# Mutating a nanobody against a RelE/StbE family toxin

The target is an addiction module toxin of the RelE/StbE family, from Pseudomonadota: MAYSIQIKPSAQKDLLKLPPQNQTRLLDAIQTLSVNPRPSGIKKLQEHELYRLRVGDYRIIYAIQDQELLILVATIGHRKDVYRR

The starting nanobody, numbered sequentially rather than by an antibody scheme, is: QVQLVESGGGLVRPGGSLRLSCAASGSSFRIRMMGWYRQAPGKQRELVARINSGGSTKYADSVKGRFTISRDNAKNAVYLQMNSLKPEDTAVYYCNALVDEPFFTFYWGQGTQVTVSS

The two are predicted to dock like this:
């Protein structure tokens, strides 16, 4: 059973500002969520049922909608700059 | 919006070869990454190979040297050449694509069965 993934427009915009190697690394990590939405090492954030995945110096903030088999990526950014929009 | 259709699966003896194809169709989209996953009964779906728009590839260790992923950007298609097939390669193979429409969205195909048996 695999999840669909959508990336919020603001997160997409931030991702596209990164060097191509970092874009690929982050997209590979995001794609893994479609087959494992809760990988080891994620952190559940207390607000809005959001999760944080670490990829090097970057953070991916996402929501899981289990009934829809959907992952919504809300934020992609550097660890010191990641805030909820 | 985008549909992925796999083809090329089937039954083959150990040591044989198969070539999988996946074509993307739909309106007004760009494909940034395509790949193949597989799922054997009772196991999680796993990455087999992926190729991005720049031609960079990644393979699972279990298939490296035996499988080759390639893409045809004009046809929005991806191919998986599978050589030296083993019974352990038996699985449903799923096409996956990252599409730019207006959001980045990952799509799955319906899957094609590959069976490697004597």
């Amino acid at each position: 059973m695999a999840y669909s993934i959508q990336i919020k427009p603001s997160a997409q915009k931030d991702l596209l500002k990164l060097p191509p190697q970092n874009q690929t690394r982050l997209l590979d990590a995001i794609q893994t969520l479609s087959v494992n939405p809760r990988p080891s090492g994620i952190k559940k954030l207390q607000e809005h049922e959001l999760y944080r995945l670490r990829v090097g110096d970057y953070r991916i903030i996402y929501a899981i909608q289990d009934q829809e088999l959907l992952i919504l990526v809300a934020t992609i950014g550097h660890r010191k700059d990641v805030y909820r929009r | 919006q985008v549909q992925l259709v796999e083809s090329g699966g089937g039954l083959v003896r150990p040591g044989g070869s198969l070539r999988l194809s996946c074509a993307a169709s739909g309106s007004s989209f760009r494909i940034r990454m395509m790949g193949w996953y597989r799922q054997a009964p009772g196991k999680q779906r796993e990455l087999v190979a992926r190729i991005n728009s720049g031609g960079s590839t990644k393979y699972a260790d279990s298939v490296k040297g035996r499988f080759t992923i390639s893409r045809d950007n004009a046809k929005n298609a991806v191919y998986l050449q599978m050589n030296s097939l083993k019974p352990e390669d038996t699985a449903v193979y799923y096409c996956n694509a990252l599409v730019d429409e207006p959001f980045f969205t990952f799509y799955w195909g319906q899957g094609t069965q590959v069976t490697v048996s004597s």

All structures and effects on binding described here are computed predictions, not measurements.

Step 1. Phe103Lys changes a CDR3 residue of the nanobody that rests against the target's Pro9. The predicted effect is positive, and the mutant becomes the baseline. The lysine gives up the Pro9 contact and only grazes the target's Gln12. The contacts do not explain the gain, though a flexible, charged side chain may suit this spot if it lies largely in solvent.

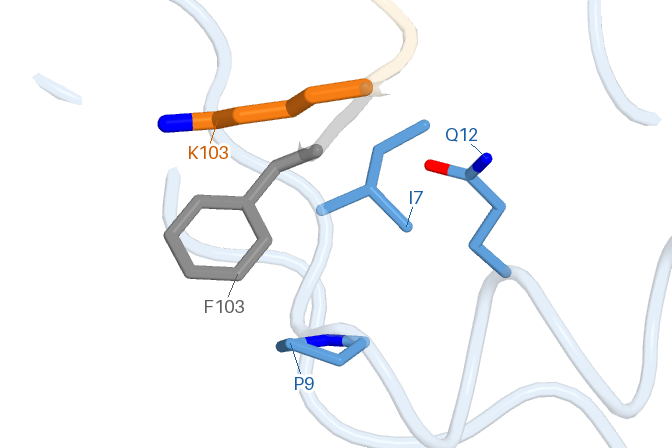
Phe103Lys near the target's Ile7, Pro9 and Gln12, with the old side chain in gray, the new one in orange and target residues in blue. The close-ups each come from a single predicted structure, whose polar contacts are dashed; the text goes by what most predictions agree on, which may be fewer bonds.

Step 2. Arg50Ala shortens a CDR2 side chain that lies against the target's Asp28 and forms a salt bridge with it. Predicted binding is much weaker, so arginine stays. The model cannot place the mutant on the target with confidence. Alanine has neither the reach nor the charge to pair with aspartate, which suggests that this salt bridge helps anchor the complex.

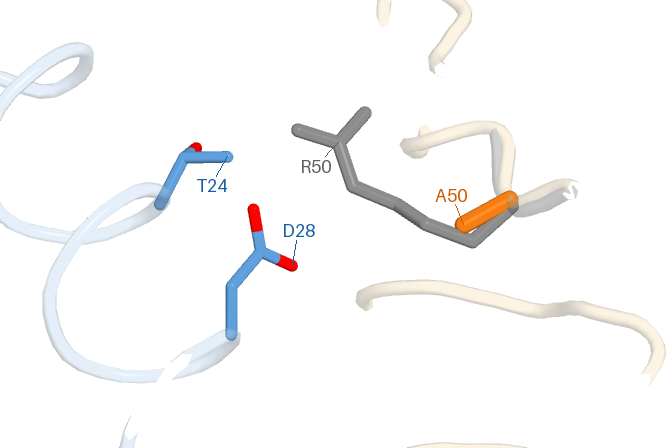
Arg50Ala, overlaid on the baseline's pose, with the target's Thr24 and Asp28.

Step 3. Phe104Ile replaces a CDR3 ring that contacts the target's Ile7, Gln12, Leu15, Leu16 and Leu27, at a position with a backbone hydrogen bond to Gln12. The mutant is less likely to bind, by the model, and is dropped. Isoleucine keeps that bond but no longer reaches Leu15 or Leu16, and the nanobody's Asn52 loses its hydrogen bond to the target's Thr24. A side chain that branches so close to the backbone may fit this mostly hydrophobic patch awkwardly.

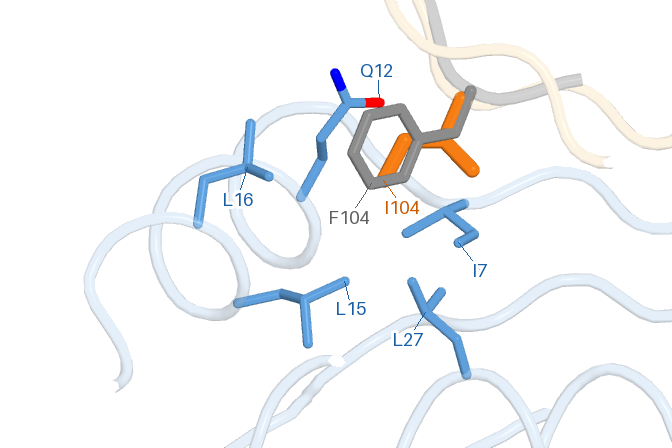
Phe104Ile among the target's Ile7, Gln12, Leu15, Leu16 and Leu27.

Step 4. Phe104Trp puts a larger ring against the same patch. Predicted binding is about the same, and the baseline keeps phenylalanine. Tryptophan covers the target's Ile7, Gln12, Leu15 and Leu16 but not Leu27. Hydrogen bonds appear to the target's backbone at Tyr3, Ile5 and Ile7, while others to its Gln12 and Gln23 disappear. The patch seems to have room for the ring, with gains and losses roughly cancelling.

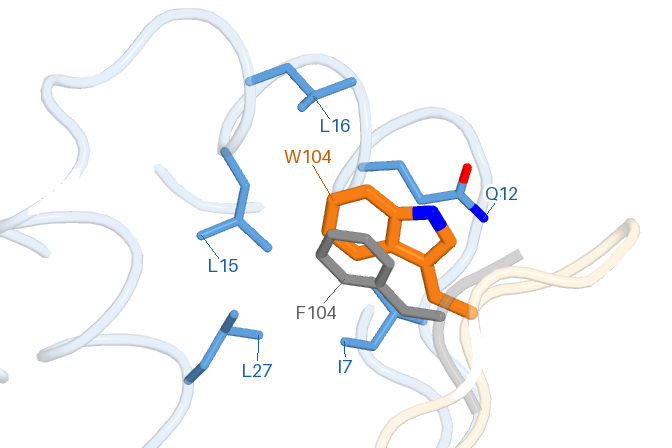
Phe104Trp with the target's Ile7, Gln12, Leu15, Leu16 and Leu27.

Step 5. Arg32Phe alters a CDR1 residue that hydrogen-bonds to the target's Gln23. This mutation is predicted to impair binding severely and is discarded. The ring settles against the target's Leu16 and Leu27, and CDR3 gains backbone hydrogen bonds, but the nanobody's Arg50 no longer lies as closely against the target's Asp28. The added hydrophobic contact apparently cannot replace a long, charged side chain that donates hydrogen bonds.

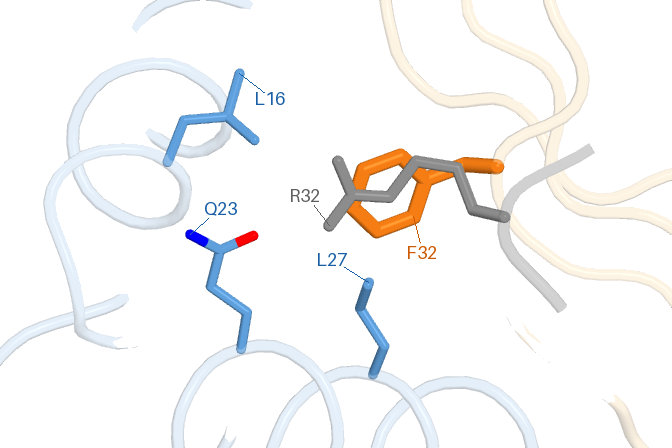
Arg32Phe beside the target's Leu16, Gln23 and Leu27.

Step 6. Asn52Thr exchanges a CDR2 residue that hydrogen-bonds to the target's Thr24. The mutant is predicted to bind more tightly and is the new baseline. Threonine makes only glancing contact with Thr24, and the nanobody's Arg50 loses its packing against the target's Asp28 while keeping the salt bridge. These contacts offer no explanation for the gain, although they suggest that the asparagine's hydrogen bond is dispensable.

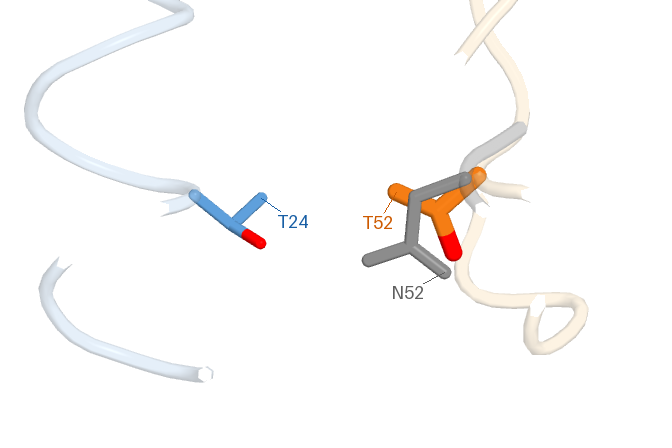
Asn52Thr next to the target's Thr24.

Step 7. Phe106Gly removes a CDR3 side chain that sits against the target's Ile5, Ile30 and Gln31. Predicted binding is stronger, and the mutation is carried forward. Gly106 pairs backbone to backbone with Ile5, in a target strand. The nanobody's Arg32, Arg45 and Leu98 gain contacts with the target's Leu27, Ala2 and Gln31, respectively, while its Tyr37 leaves Gln31. Removing the ring may let the surfaces settle together better. The backbone bond itself does not require glycine, since the starting design makes it with phenylalanine.

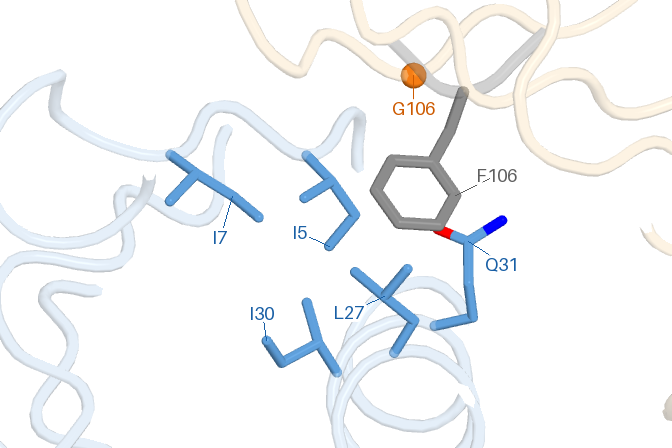
Phe106Gly with the target's Ile5, Ile7, Leu27, Ile30 and Gln31.

Step 8. Leu98Tyr enlarges a CDR3 residue that lies against Leu27 and Gln31 on a target helix. The predicted effect is strongly negative, so leucine remains. Tyrosine keeps both contacts and also reaches the target's Ile5, so contacts alone do not account for the result. A rigid ring with a polar tip may fit poorly where a compact, nonpolar side chain sits comfortably.

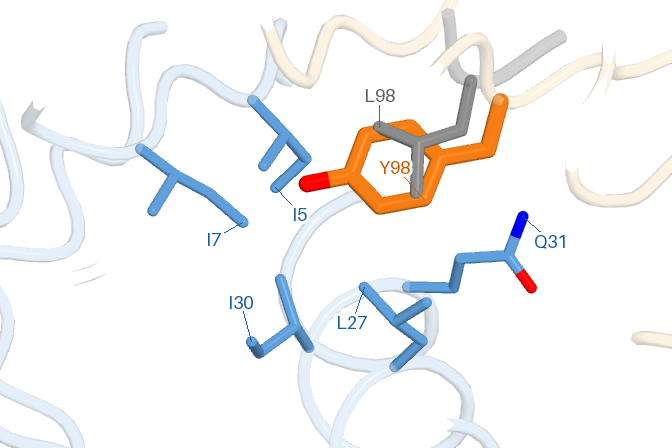
Leu98Tyr with the target's Ile5, Ile7, Leu27, Ile30 and Gln31.

Step 9. Arg50Ser puts a small polar residue in place of the arginine that forms the salt bridge to the target's Asp28. By the model, this mutant is far less likely to bind, and it is set aside. Serine scarcely reaches Asp28. Together with alanine, it suggests that the position needs length and positive charge, and that a hydroxyl is no substitute.

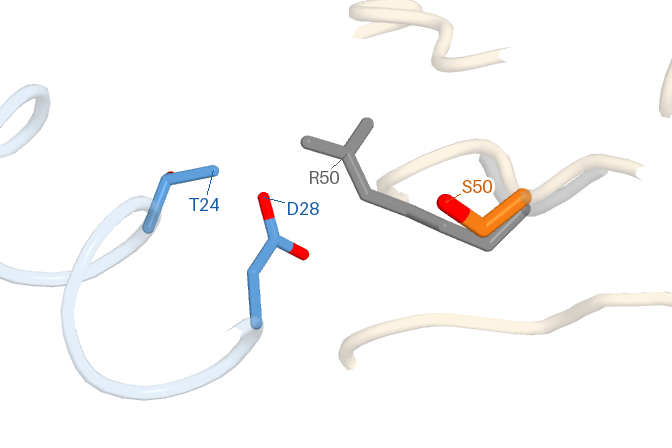
Arg50Ser near the target's Thr24 and Asp28.

Step 10. Asp100Thr removes a negative charge from a CDR3 position that only brushes the target's Gln12. Predicted binding is essentially unchanged, as is the baseline. Threonine is just as marginal a contact. The nanobody's Met33 gains contact with the target's Leu27 and its Pro102 gains a backbone hydrogen bond to Gln12, while its Leu98 slips away from Gln31. The charge here seems to matter little.

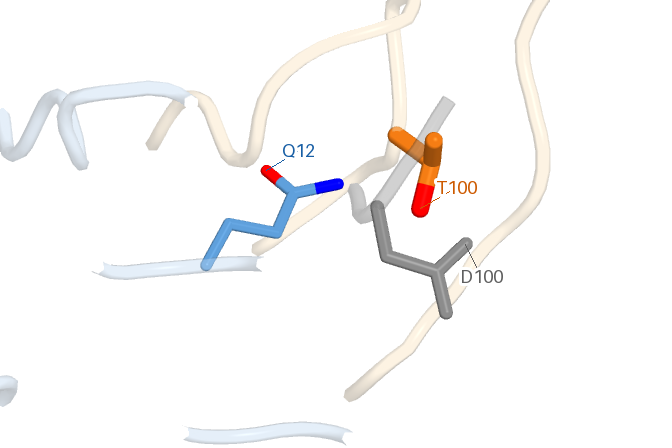
Asp100Thr beside the target's Gln12.

Step 11. Lys58Ile changes a CDR2 residue that has only faint contact with the target's Asp28. The mutant is predicted to bind much more weakly and is not kept. Isoleucine also just grazes Asp28, but farther away the nanobody's Phe104 loses its backbone hydrogen bonds to the target's Ile7 and Gln12, and its Arg45 leaves Ala2. Lysine may attract Asp28 at a distance or support the nanobody's local structure, though the contacts establish neither.

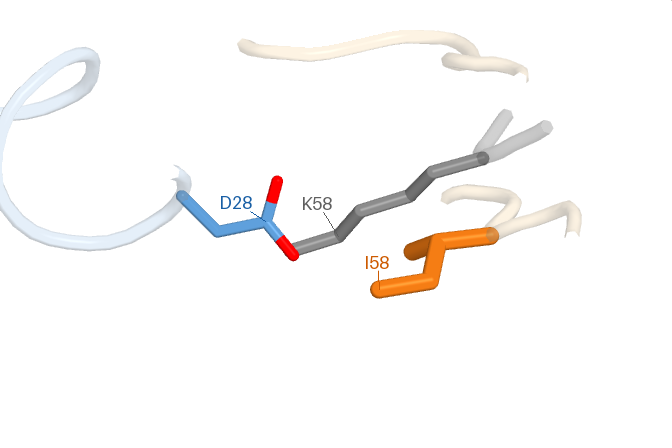
Lys58Ile near the target's Asp28.

Step 12. Phe104Leu swaps the ring that spans the target's Ile7, Gln12, Leu15, Leu16 and Leu27 for an aliphatic side chain. The predicted effect is neutral, and phenylalanine is retained. Leucine contacts only Ile7 and Gln12 but preserves the backbone hydrogen bonds to both. The nanobody's Asp100 gains a hydrogen bond to Gln12, and its Lys103 meets the target's Pro9. An aromatic ring therefore seems optional, and isoleucine's poorer result, on an earlier baseline, may reflect its shape more than its reach.

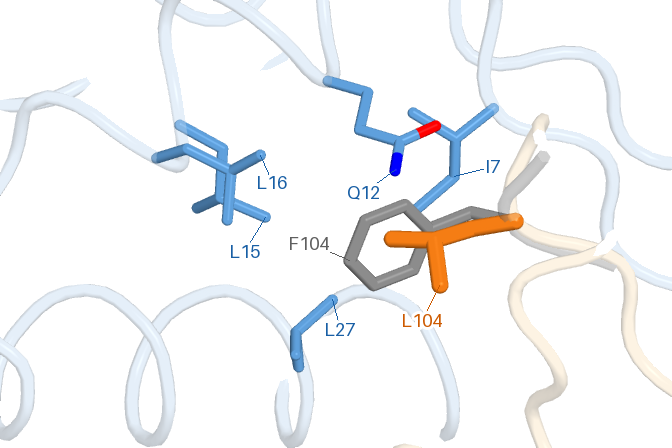
Phe104Leu among the target's Ile7, Gln12, Leu15, Leu16 and Leu27.

Step 13. Met33His replaces a CDR1 residue in loose contact with the target's Leu27, Asp28 and Gln31. Predicted binding is weaker, so methionine stays. Histidine presses against Leu27 and hydrogen-bonds to Gln31, which leaves the decline unexplained by contacts. One possibility is that partly burying a polar ring costs more than the new bond returns.

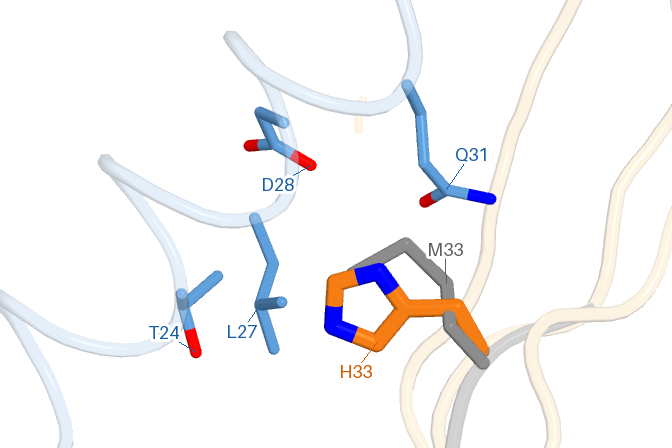
Met33His with the target's Thr24, Leu27, Asp28 and Gln31.

Step 14. Arg32Tyr alters the CDR1 arginine, which now both hydrogen-bonds to the target's Gln23 and rests on its Leu27. The change is predicted to impair binding and is not adopted. Tyrosine loses both interactions and merely skims the target's Leu16. Like phenylalanine, it seems unable to stand in for arginine's flexible stem and charged tip.

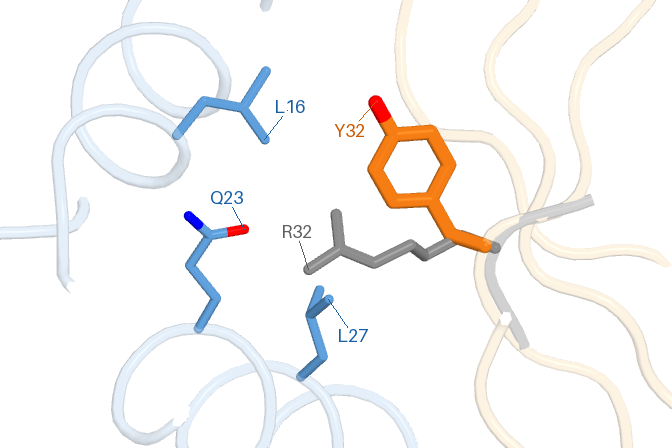
Arg32Tyr beside the target's Leu16, Gln23 and Leu27.

Step 15. Lys58Leu again replaces the lysine that sits just within reach of the target's Asp28. The predicted effect is negative, and the baseline stands. Leucine remains a faint contact, while the nanobody's Phe104 and Gly106 lose their backbone hydrogen bonds to the target's Ile7, Gln12 and Ile5. Both hydrophobic replacements thus disturb CDR3 from afar, perhaps by shifting the whole pose.

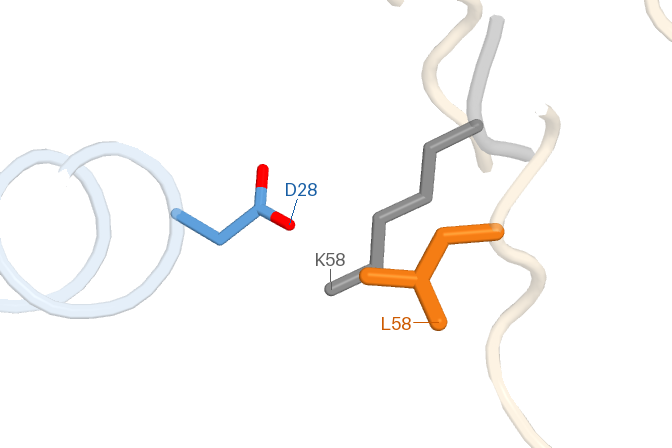
Lys58Leu near the target's Asp28.

Step 16. Thr105Val trades a hydroxyl for a methyl group at a CDR3 position that lightly touches the target's Ile5 and Gln6. The mutant is about as likely to bind, by the model, so threonine is kept. Valine lies more closely against Gln6. Both residues have a similar shape and suit an extended backbone, which may matter more here than polarity.

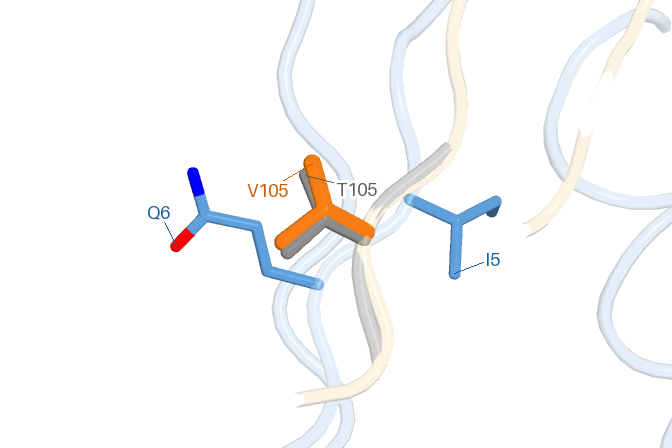
Thr105Val alongside the target's Ile5 and Gln6.

Step 17. Phe104Glu puts a charged residue in place of the ring that covers the target's Ile7, Gln12, Leu15, Leu16 and Leu27. Predicted binding is far weaker, and the mutation is dropped. Glutamate contacts only Ile7 and Gln12, keeping the backbone pairing with Ile7 but losing the hydrogen bond to Gln12. The nanobody's Asp100 and Lys103 gain hydrogen bonds to the target's Gln12 and Gln6. Since leucine is tolerated with similar packing, the likely cost is placing a carboxylate against a hydrophobic surface.

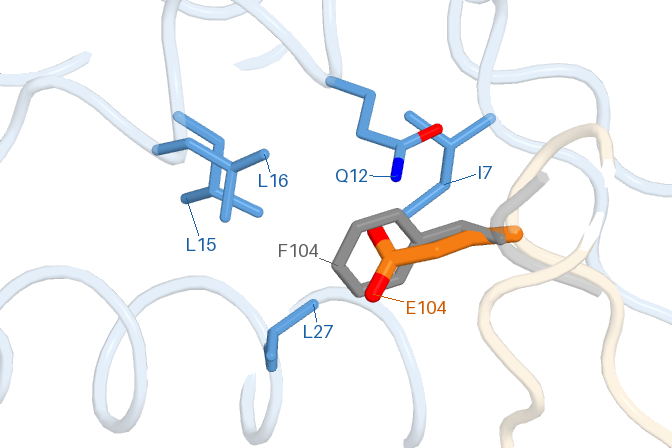
Phe104Glu among the target's Ile7, Gln12, Leu15, Leu16 and Leu27.

Step 18. Leu98Lys introduces a positive charge where leucine meets the target's Leu27 and Gln31. The mutant is much less likely to bind, by the model, and leucine stays. No reliable arrangement of the complex emerges, so there are no new contacts to interpret. Taken with tyrosine, the result suggests a snug site that disfavors long side chains with polar ends.

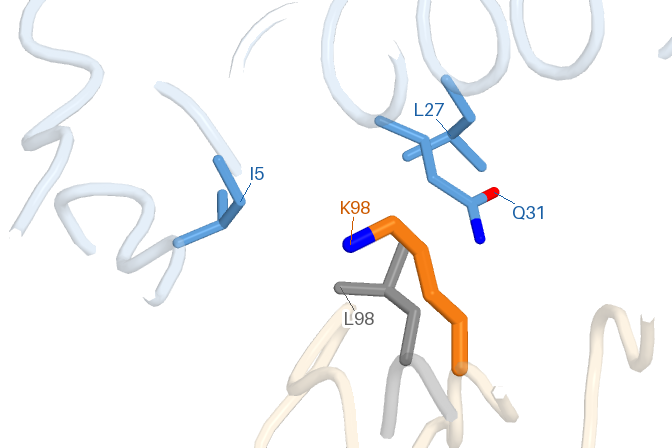
Leu98Lys with the target's Ile5, Leu27 and Gln31.

Step 19. Asp100Tyr places a large ring where aspartate just grazes the target's Gln12. Predicted binding hardly changes, and the baseline keeps aspartate. Tyrosine makes little contact either. The nanobody's Pro102 gains a backbone hydrogen bond to Gln12, while its Leu98 and Phe104 lose contact with the target's Gln31 and Leu27, respectively. This position probably points mostly away from the interface.

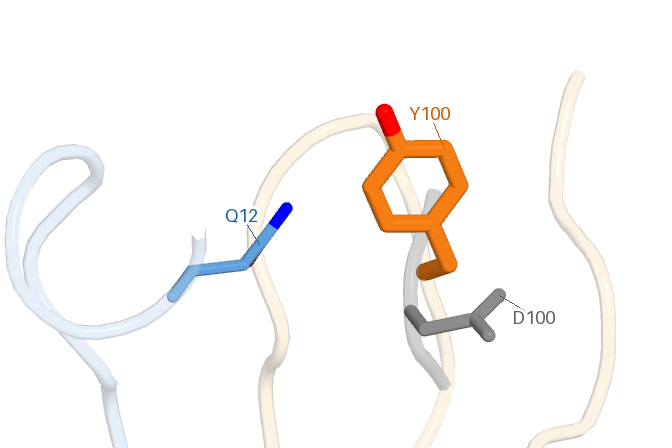
Asp100Tyr beside the target's Gln12.

The best design combines Phe103Lys, Asn52Thr and Phe106Gly. It has a confidently modelled interface and is predicted to bind much more tightly than the starting nanobody. Its sequence is: QVQLVESGGGLVRPGGSLRLSCAASGSSFRIRMMGWYRQAPGKQRELVARITSGGSTKYADSVKGRFTISRDNAKNAVYLQMNSLKPEDTAVYYCNALVDEPKFTGYWGQGTQVTVSS

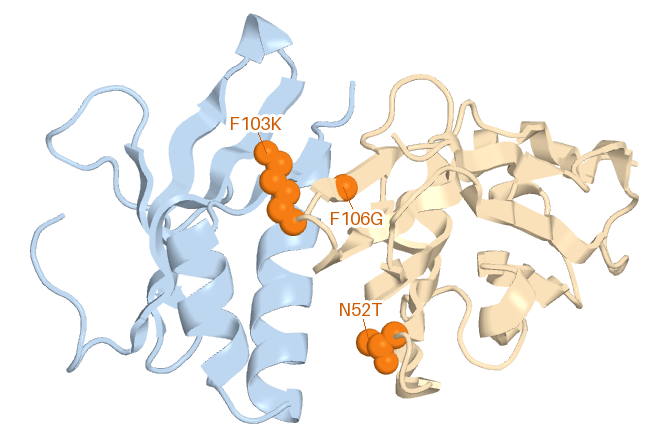
The final complex, with the target in pale blue, the nanobody in pale orange and the side chains that differ from the start as orange spheres.

Against this target, the predictions favor a CDR3 that pairs its backbone with the target's strand at Ile5 and Ile7. Nanobody position 104 needs a suitably shaped hydrophobic side chain for the patch around the target's Ile7, Leu15 and Leu16, and phenylalanine, tryptophan and leucine all serve. Leucine suits position 98, against the target's Leu27 and Gln31, and glycine does better than phenylalanine at 106.

Among the polar residues, the predictions favor the nanobody's Arg50 paired with the target's Asp28, its Arg32 reaching the target's Gln23, and its Lys58 despite little direct contact. They also prefer Thr52 and Lys103, for unclear reasons, while positions 100 and 105 tolerate the changes tried. The nanobody's Asn96 hydrogen-bonds to the target's Gln31, and its framework residues Tyr37, Gln44, Arg45 and Trp108 together engage the target's Ala2, Tyr3 and Val35, but none of these nanobody positions is tested by mutation.

In the nanobody, the predictions argue against small residues at 50, aromatic rings at 32, histidine at 33, hydrophobic replacements at 58, tyrosine or lysine at 98, and glutamate or isoleucine at 104.